# A nanobody against a helical face of a bacterial dehydratase

A methionine, the only sulfur-bearing residue of the site, lay among threonines, isoleucines and charged side chains on a largely helical surface. That surface belonged to our target, a putative pterin-4-alpha-carbinolamine dehydratase from bacteria.

The target sequence: MLLTEDKIKSALLQLNNWKLLDNRIEKKFVFTDFLESIQFINAVATIAETMQHHPEWSNVYNKVTVTLTTHDAGGITQKDITLAEKMDEIENSI

The starting nanobody: QVQLQESGGGLVQAGSSLRLACAATGSSISKFNMGWYRQAPGKQRGMVAIIKSSGRTEYADSVKGRFTISRDNAKNTVYLQMNSLKPEDTATYYCHARLLSVRGLLIIREDYWGQGTQVTVSS

Backbone model:
Amino acid sequence: MLLTEDKIKSALLQLNNWKLLDNRIEKKFVFTDFLESIQFINAVATIAETMQHHPEWSNVYNKVTVTLTTHDAGGITQKDITLAEKMDEIENSI
Amino acid sequence: QVQLQESGGGLVQAGSSLRLACAATGSSISKFNMGWYRQAPGKQRGMVAIIKSSGRTEYADSVKGRFTISRDNAKNTVYLQMNSLKPEDTATYYCHARLLSVRGLLIIREDYWGQGTQVTVSS
């Protein structure tokens, strides 16, 4: 189920540096080196596969750019918020 | 489950060197972030040096240039080489291990501490 704009904005206040771009949320994660960025990606991959909800992302050296949306819903759902929360938690644990 | 055993502490004169070792048992430390922390009487436990699973190191300002942390994953051991020791380095030194793992939706952070080894630096 699509989240209302008010619910999205409220969720973003609890997230760390995610921004709303149209019908998606985006964050660029910056790590100390390539291997830490890969450690992040591998940890997130387990969460994403368990949820059956996968990010659109790219990795350049120590940077991972992530975009989250729910394609078959046409916008942002709770799955996007939940995955973003897990990504923030993993970032803080690296 | 990881158990950590520090060794190499002792009483030395200022300007001397010591090498601490932290031997781990129970699991390989190759995926762990490892560290050395110290606590002097009446002070809070503070970070001395960290070596991440990637090999990246971080040091407290008070020890930069004098202390070197290293790891030997084949021996499951982490070292702290302490050069140019000063009386203010006197403390109990603790080995620390931290592992991040993920199972399903659970993000698991494990922290393990050794018993500590005393380092005393006389003037």
């Amino acid at each position: 189920m699509l989240l209302t704009e008010d619910k999205i904005k409220s969720a973003l206040l609890q997230l760390n540096n995610w921004k709303l771009l149209d019908n998606r949320i985006e964050k660029k994660f910056v790590f100390t080196d390539f291997l830490e960025s890969i450690q992040f990606i591998n940890a997130v991959a387990t969460i994403a596969e368990t949820m059956q909800h996968h990010p659109e992302w790219s990795n350049v050296y120590n940077k991972v750019t992530v975009t989250l949306t729910t394609h078959d819903a046409g916008g942002i759902t709770q799955k996007d918020i939940t995955l973003a929360e897990k990504m923030d938690e993993i970032e803080n644990s690296i | 489950q990881v158990q950590l055993q520090e060794s190499g502490g002792g009483l030395v004169q200022a300007g001397s060197s010591l090498r601490l070792a932290c031997a781990a048992t129970g699991s390989s430390i190759s995926k762990f972030n490892m560290g050395w922390y110290r606590q002097a009487p009446g002070k809070q436990r503070g970070m001395v040096a960290i070596i991440k699973s990637s090999g990246r190191t971080e040091y407290a300002d008070s020890v930069k240039g004098r202390f070197t942390i290293s790891r030997d994953n084949a021996k499951n051991t982490v070292y702290l080489q302490m050069n140019s020791l000063k009386p203010e380095d006197t403390a109990t030194y603790y080995c620390h291990a931290r592992l991040l793992s993920v199972r399903g939706l659970l993000i698991i952070r494990e922290d393990y501490w050794g018993q500590g080894t005393q380092v005393t630096v006389s003037s």

Every structure and change in binding here was computed by a model, not measured. Residues were numbered sequentially along each chain, without an antibody numbering scheme.

At the start, the nanobody's CDR3 loop lay across two target helices, one carrying that methionine, Met51, and the other Lys86, Ile90 and Ser93. Its CDR2 loop met the target's Thr32, Leu35 and Glu36. Each step mutated the best sequence so far, the working design.

## CDR3 across the helices

Step 1 changed leucine 100 to phenylalanine and arginine 109 to isoleucine, both in CDR3, and predicted affinity was higher. Leu100 had rested against the target's Ser93 alone, whereas the phenyl ring also reached Gln39, Ala43, Ile90 and Ile94. Ile109 only grazed Ser93, where the arginine had packed. Elsewhere, the binder's Arg56 gained a salt bridge to Glu36, and its Gly104 lost a backbone hydrogen bond to Thr50. A broad ring covering a mostly nonpolar patch seemed the likeliest cause, though neither mutation was tested alone. Both entered the working design.

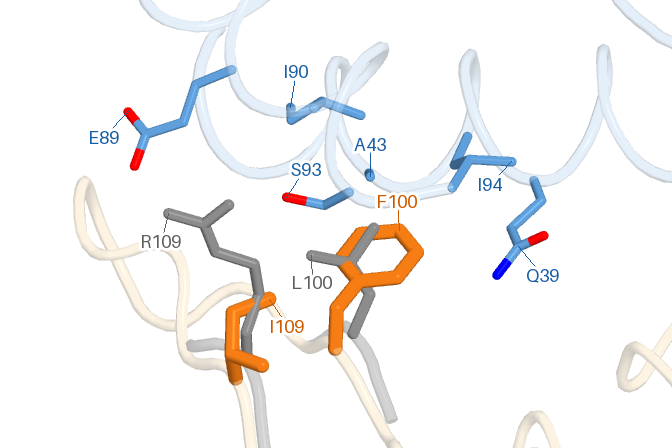
Leucine 100 to phenylalanine and arginine 109 to isoleucine, with old side chains gray, new ones orange, and target residues including Ala43, Ile90, Ser93 and Ile94 blue. These views use one predicted model apiece and draw its polar contacts as dashes; the text counts only contacts that most of the models share.

Step 2 took lysine 52 to glycine in CDR2 and valine 102 to proline in CDR3, and scored far below the working design. Lys52 had by then only brushed the target's Glu36 and Ile94, but Val102 had nestled against Ala43, Thr46 and Ile47. The variant could not be placed reliably, so a loop distorted by proline remained only a guess.

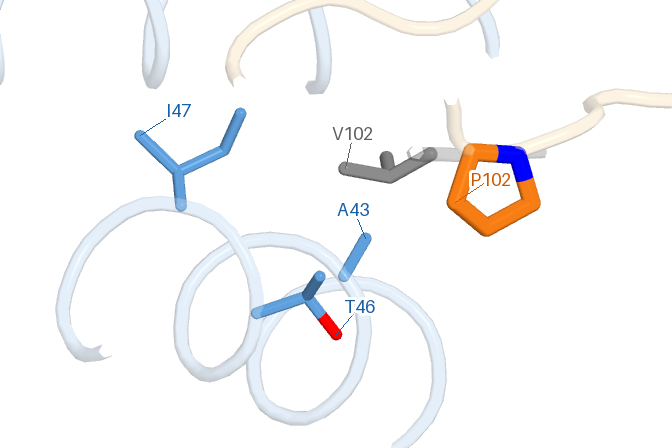
Valine 102 to proline, laid onto the earlier design's pose beside the target's Ala43, Thr46 and Ile47.

With glycine 104 to arginine and leucine 105 to phenylalanine, step 3 gave a much lower predicted affinity. The arginine, like the glycine, hardly met the target. Phe105 kept the backbone hydrogen bond to the target's Lys86 and the contact with Met51, trading Thr50 for packing against Ile47, Thr82 and Lys86, while the binder's Ile109 settled onto Ser93. These contacts did not explain the drop.

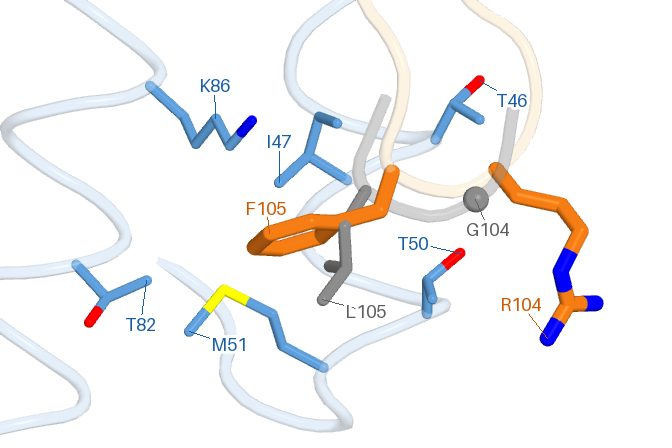
Leucine 105 to phenylalanine and glycine 104 to arginine, near the target's Ile47, Thr50, Met51 and Lys86.

Step 4, glycine 104 to histidine with isoleucine 109 to glutamine, scored below the working design. His104 skimmed the target's Thr46, Ile47 and Thr50 just as glycine had, and Gln109 turned a faint contact with Ser93 into a hydrogen bond. Glycine allows backbone angles that other residues resist, so strain at 104 may have outweighed the new bond.

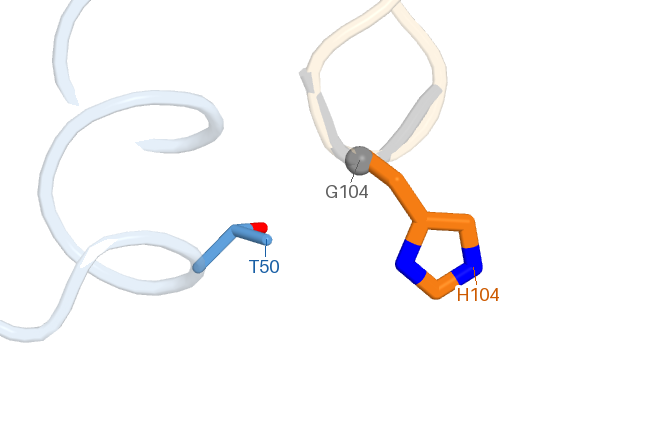
Glycine 104 to histidine, next to the target's Thr50.

Step 5 combined lysine 52 to serine, phenylalanine 100 to valine, valine 102 to leucine and glycine 104 to tyrosine. Predicted affinity was far lower, and no dependable pose emerged. Valine was probably too short to span the target's Ala43 and Ile90 as the ring had, but any of the four mutations could have contributed.

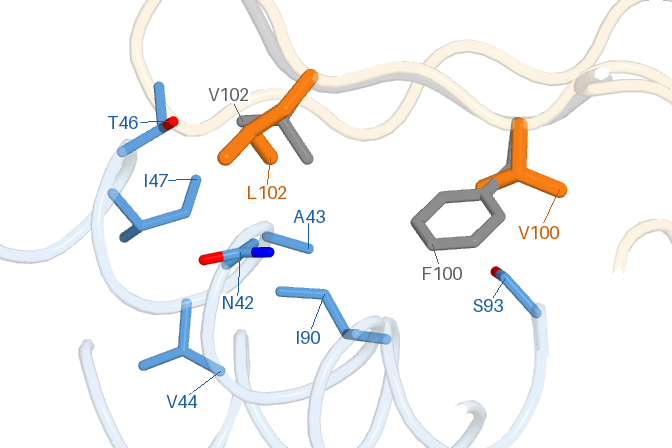
Phenylalanine 100 to valine and valine 102 to leucine, laid onto the earlier pose by the target's Ala43, Thr46, Ile47 and Ile90.

## CDR2 and the returning strand of CDR3

In step 6, arginine 56 to lysine in CDR2 and glycine 104 to arginine scored far below the working design. Arg56 had lain against the target's Thr32 and paired with Glu36; where the variant sat was uncertain. Lysine kept the charge without arginine's broad hydrogen-bonding group, which may have mattered. However, Arg104 had already appeared in one large loss.

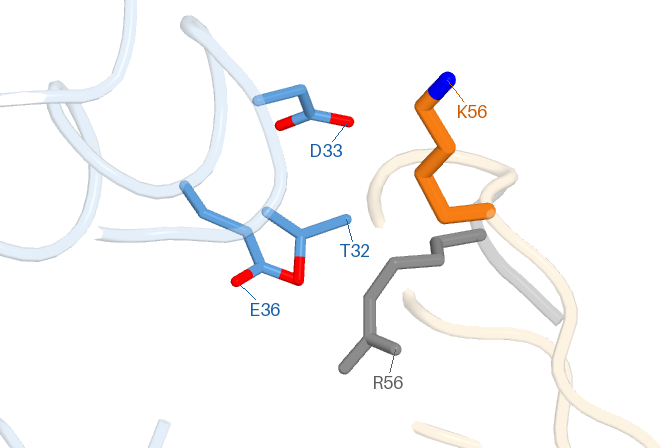
Arginine 56 to lysine, with the target's Thr32, Asp33 and Glu36.

Step 7 changed serine 54 to aspartate in CDR2 and isoleucine 107 to arginine in CDR3, leaving predicted affinity about the same. The nanobody, though, was modelled in a different pose. Ile107 had packed against the target's Glu89 and Ile90, whereas Arg107 formed a salt bridge with Glu5 and a backbone-to-backbone hydrogen bond with Asp22. Asp54 lost the serine's light contacts around Leu35. A similar score thus concealed a different interface, and neither mutation was kept.

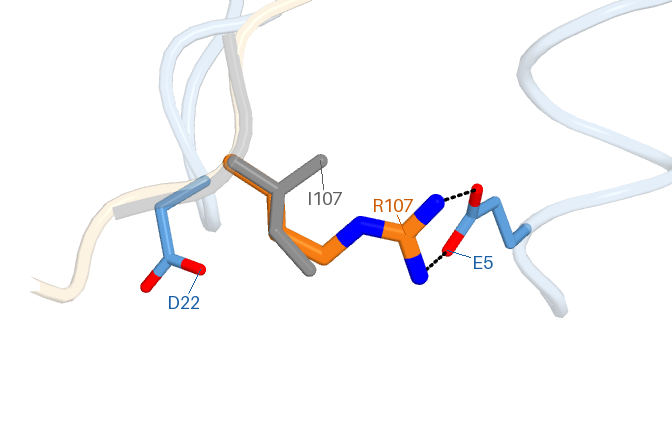
Isoleucine 107 to arginine near the target's Glu5 and Asp22, with the old binder laid onto the new pose.

Arginine 56 to glutamine and isoleucine 109 to leucine, in step 8, sent predicted affinity far lower. No convincing complex was found. Since Ile109 had scarcely engaged the target, the more plausible cost was removing a positive charge from beside the target's acidic Glu36.

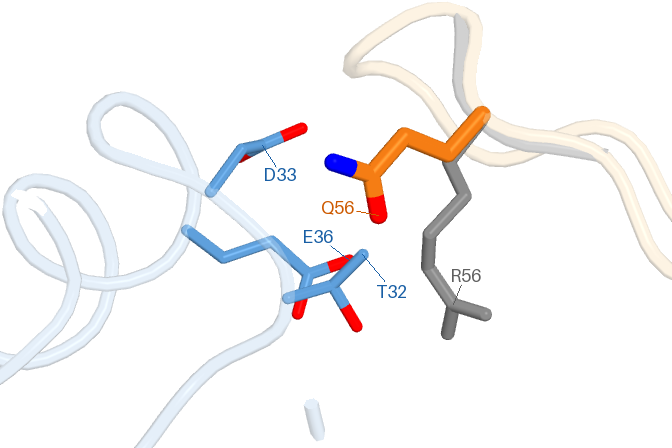
Arginine 56 to glutamine, laid onto the earlier pose beside the target's Thr32, Asp33 and Glu36.

## The patches around the target's Ile90 and Met51

Step 9 paired phenylalanine 100 to proline with isoleucine 109 to valine and scored far below the working design. Its pose was too uncertain to read. Proline presumably could not replace the ring's reach from the target's Ala43 to Ile94, and it would also have constrained the backbone.

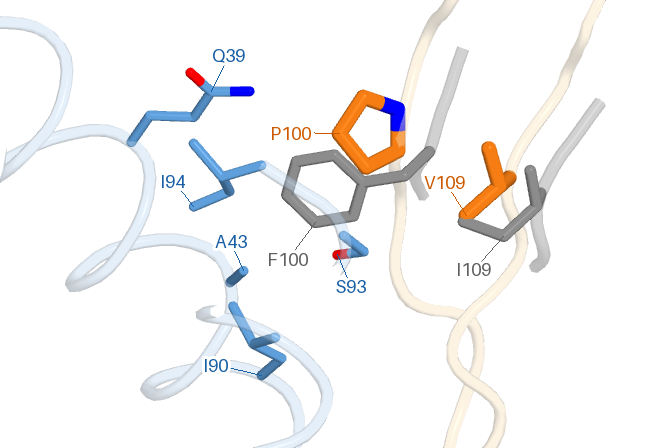
Phenylalanine 100 to proline and isoleucine 109 to valine, with the target's Ala43, Ile90, Ser93 and Ile94.

Step 10 paired serine 54 to threonine with leucine 105 to methionine and scored above the working design. Thr54, one methyl group larger, packed against the target's Leu35, which serine had merely brushed. Met105 preserved leucine's contacts with Thr50 and Met51 and its backbone hydrogen bond to Lys86, while adding packing against Ile47 and Lys86. Its flexible, unbranched chain may have suited this surface better than leucine or the rigid phenylalanine of step 3. Either mutation could have helped, and both were carried forward.

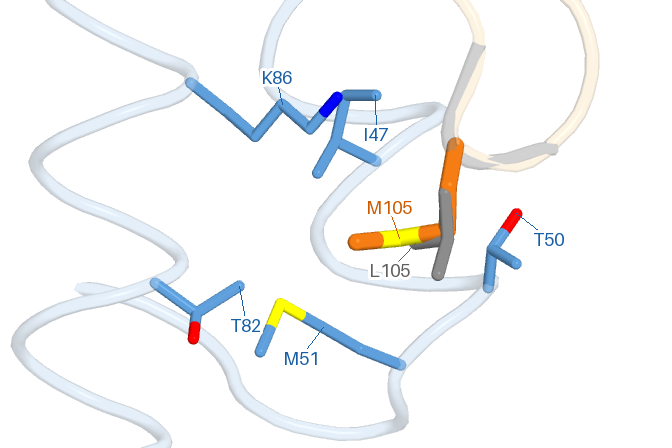
Leucine 105 to methionine, among the target's Ile47, Thr50, Met51, Thr82 and Lys86.

Step 11 changed serine 53 to threonine and threonine 57 to isoleucine in CDR2, along with phenylalanine 100 to leucine and methionine 105 to aspartate. Predicted affinity was lower. Leu100 again reached only the target's Ser93, and Asp105 packed only against Thr50, although its backbone bond to Lys86 survived. The binder also lost Ser53's hydrogen bond to Gln39 and Arg56's salt bridge to Glu36, while position 57 stayed out of contact. Gly104 regained its bond to Thr50 and Ile107 packed more widely, apparently without making up the difference.

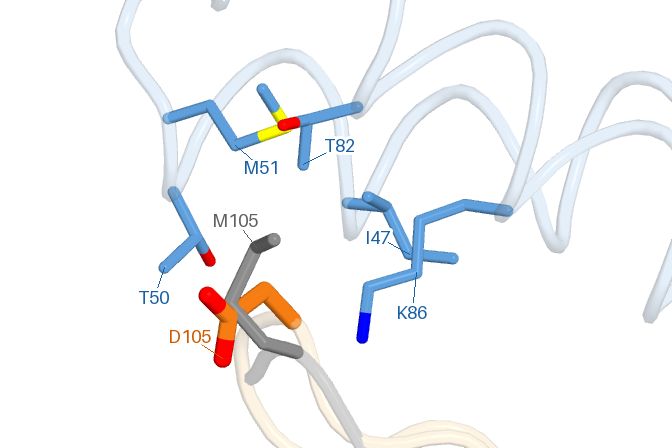
Methionine 105 to aspartate, facing the target's Ile47, Thr50, Met51 and Lys86.

For step 12, valine 102 to glutamate and methionine 105 to leucine, predicted affinity was much lower. The variant had no trustworthy pose. Leucine had served at 105 in an earlier working design, so suspicion fell on the glutamate, which put a charge where valine had covered the target's Ala43, Thr46 and Ile47.

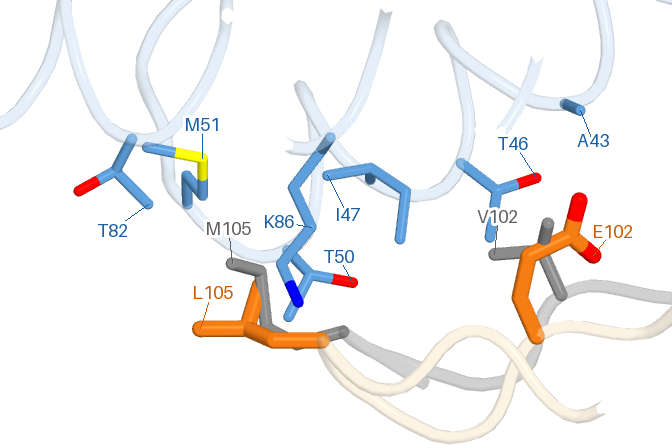
Methionine 105 to leucine and valine 102 to glutamate, with the target's Ala43, Ile47, Met51 and Lys86.

Step 13 took phenylalanine 100 to proline and leucine 106 to isoleucine, scoring far below the working design. Pro100 held on to the target's Ser93 but gave up Ala43, Ile90 and Ile94. Position 106, also in CDR3, lost only a glancing contact with Ile47. As in step 9, the exchange of the aromatic ring for proline looked the likelier cause.

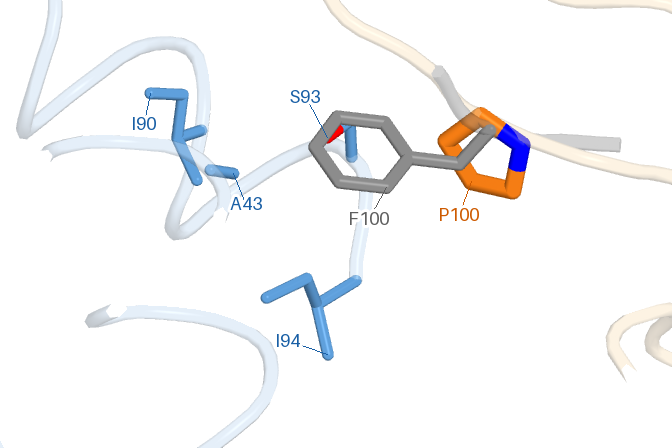
Phenylalanine 100 to proline, beside the target's Ala43, Ile90, Ser93 and Ile94.

## The rim of the interface

After serine 53 to alanine and isoleucine 109 to phenylalanine in step 14, predicted affinity was lower. Alanine lacked the hydroxyl of Ser53, and the hydrogen bond to the target's Gln39 disappeared. Phe109 leaned on Ser93 more fully than isoleucine had. The contacts could not establish which mutation carried the cost.

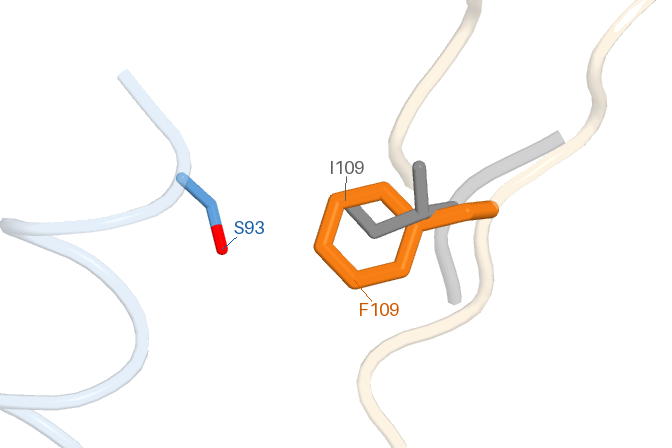
Isoleucine 109 to phenylalanine, next to the target's Ser93.

Step 15 spanned all three loops, with lysine 31 to aspartate, serine 53 to isoleucine, leucine 106 to aspartate and aspartate 111 to glutamate. Predicted affinity was higher, and all four joined the working design. Their own contacts did not say why. Positions 31 and 111 had no lasting target partner before or after, and 106 still only grazed Ile47. Ile53 lost the hydrogen bond to Gln39, which was evidently dispensable here.

Elsewhere, the binder's Arg98 gained a hydrogen bond to the backbone of Ser93 and its Gly104 recovered the bond to Thr50, while Arg56 lost its salt bridge to Glu36. The loops may have settled differently, but no single mutation could be credited.

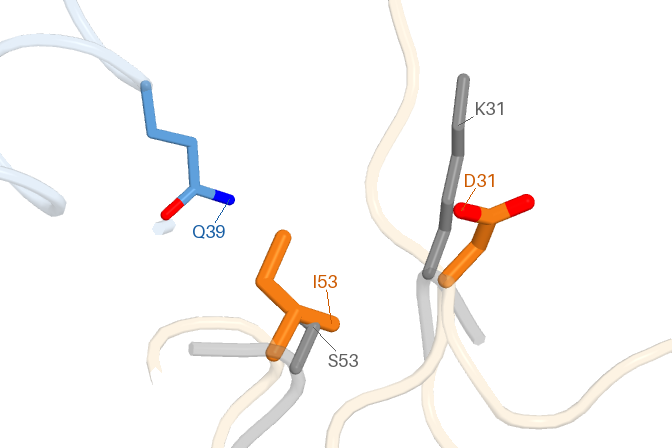
Serine 53 to isoleucine and lysine 31 to aspartate, with the target's Gln39.

Step 16 brought together isoleucine 53 to leucine, arginine 56 to proline, glycine 104 to aspartate and isoleucine 107 to glycine, and scored far below the working design. Pro56 still met the target's Thr32 but could not keep the salt bridge that Arg56 had by then formed with Asp33. Gly107 left Glu89 and Ile90 uncovered, and the binder's Phe100 and Met105 lost packing against Ala43 and Lys86, respectively. Position 53 stayed marginal and 104 kept its backbone bond, so the contacts pointed mainly toward 56 and 107.

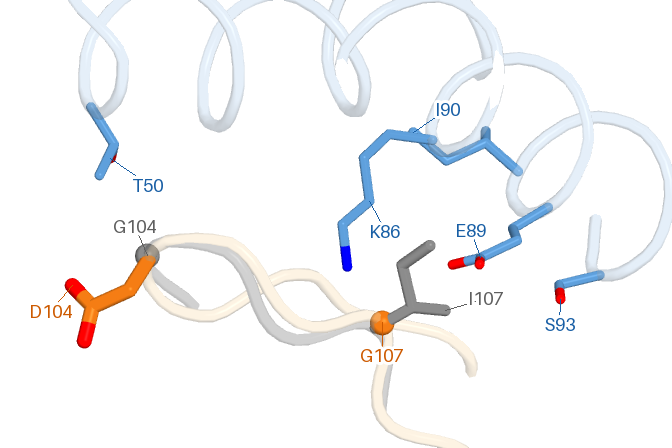
Glycine 104 to aspartate and isoleucine 107 to glycine, with the target's Thr50, Lys86, Glu89 and Ile90.

## The interface as a whole

The best design carried the mutations of steps 1, 10 and 15. Its predicted affinity was far higher than the starting nanobody's, and its interface was modelled with confidence.

Its sequence: QVQLQESGGGLVQAGSSLRLACAATGSSISDFNMGWYRQAPGKQRGMVAIIKITGRTEYADSVKGRFTISRDNAKNTVYLQMNSLKPEDTATYYCHARLFSVRGMDIIIEEYWGQGTQVTVSS

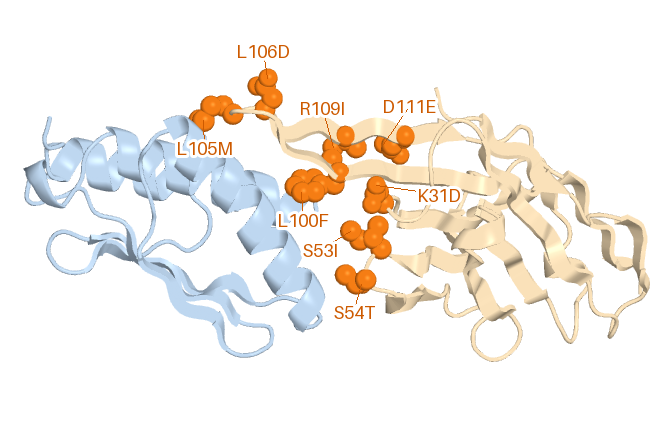
The whole final complex, with the target pale blue, the binder pale orange, and side chains that differed from the start as orange spheres.

The predictions favored a row of nonpolar CDR3 side chains across the target's helices. An aromatic ring at 100 covered Ala43, Ile90, Ser93 and Ile94, and a compact valine at 102 met Ala43, Thr46 and Ile47. A flexible methionine at 105 lay against Ile47, Thr50, Met51 and Lys86, and an isoleucine at 107 against Glu89 and Ile90. Hydrogen bonds from the binder's Arg98 and the backbone of Gly104 and Met105 flanked that packing.

In CDR2, they favored positive charges facing the target's acidic edge, with Lys52 paired to Glu36 and Arg56 to Asp33, and a small threonine at 54 against Leu35. The mutations to avoid, though each was tried only alongside others, were those that removed the ring at 100, replaced the valine at 102, put a charge at 105, gave Gly104 a side chain or took away Arg56.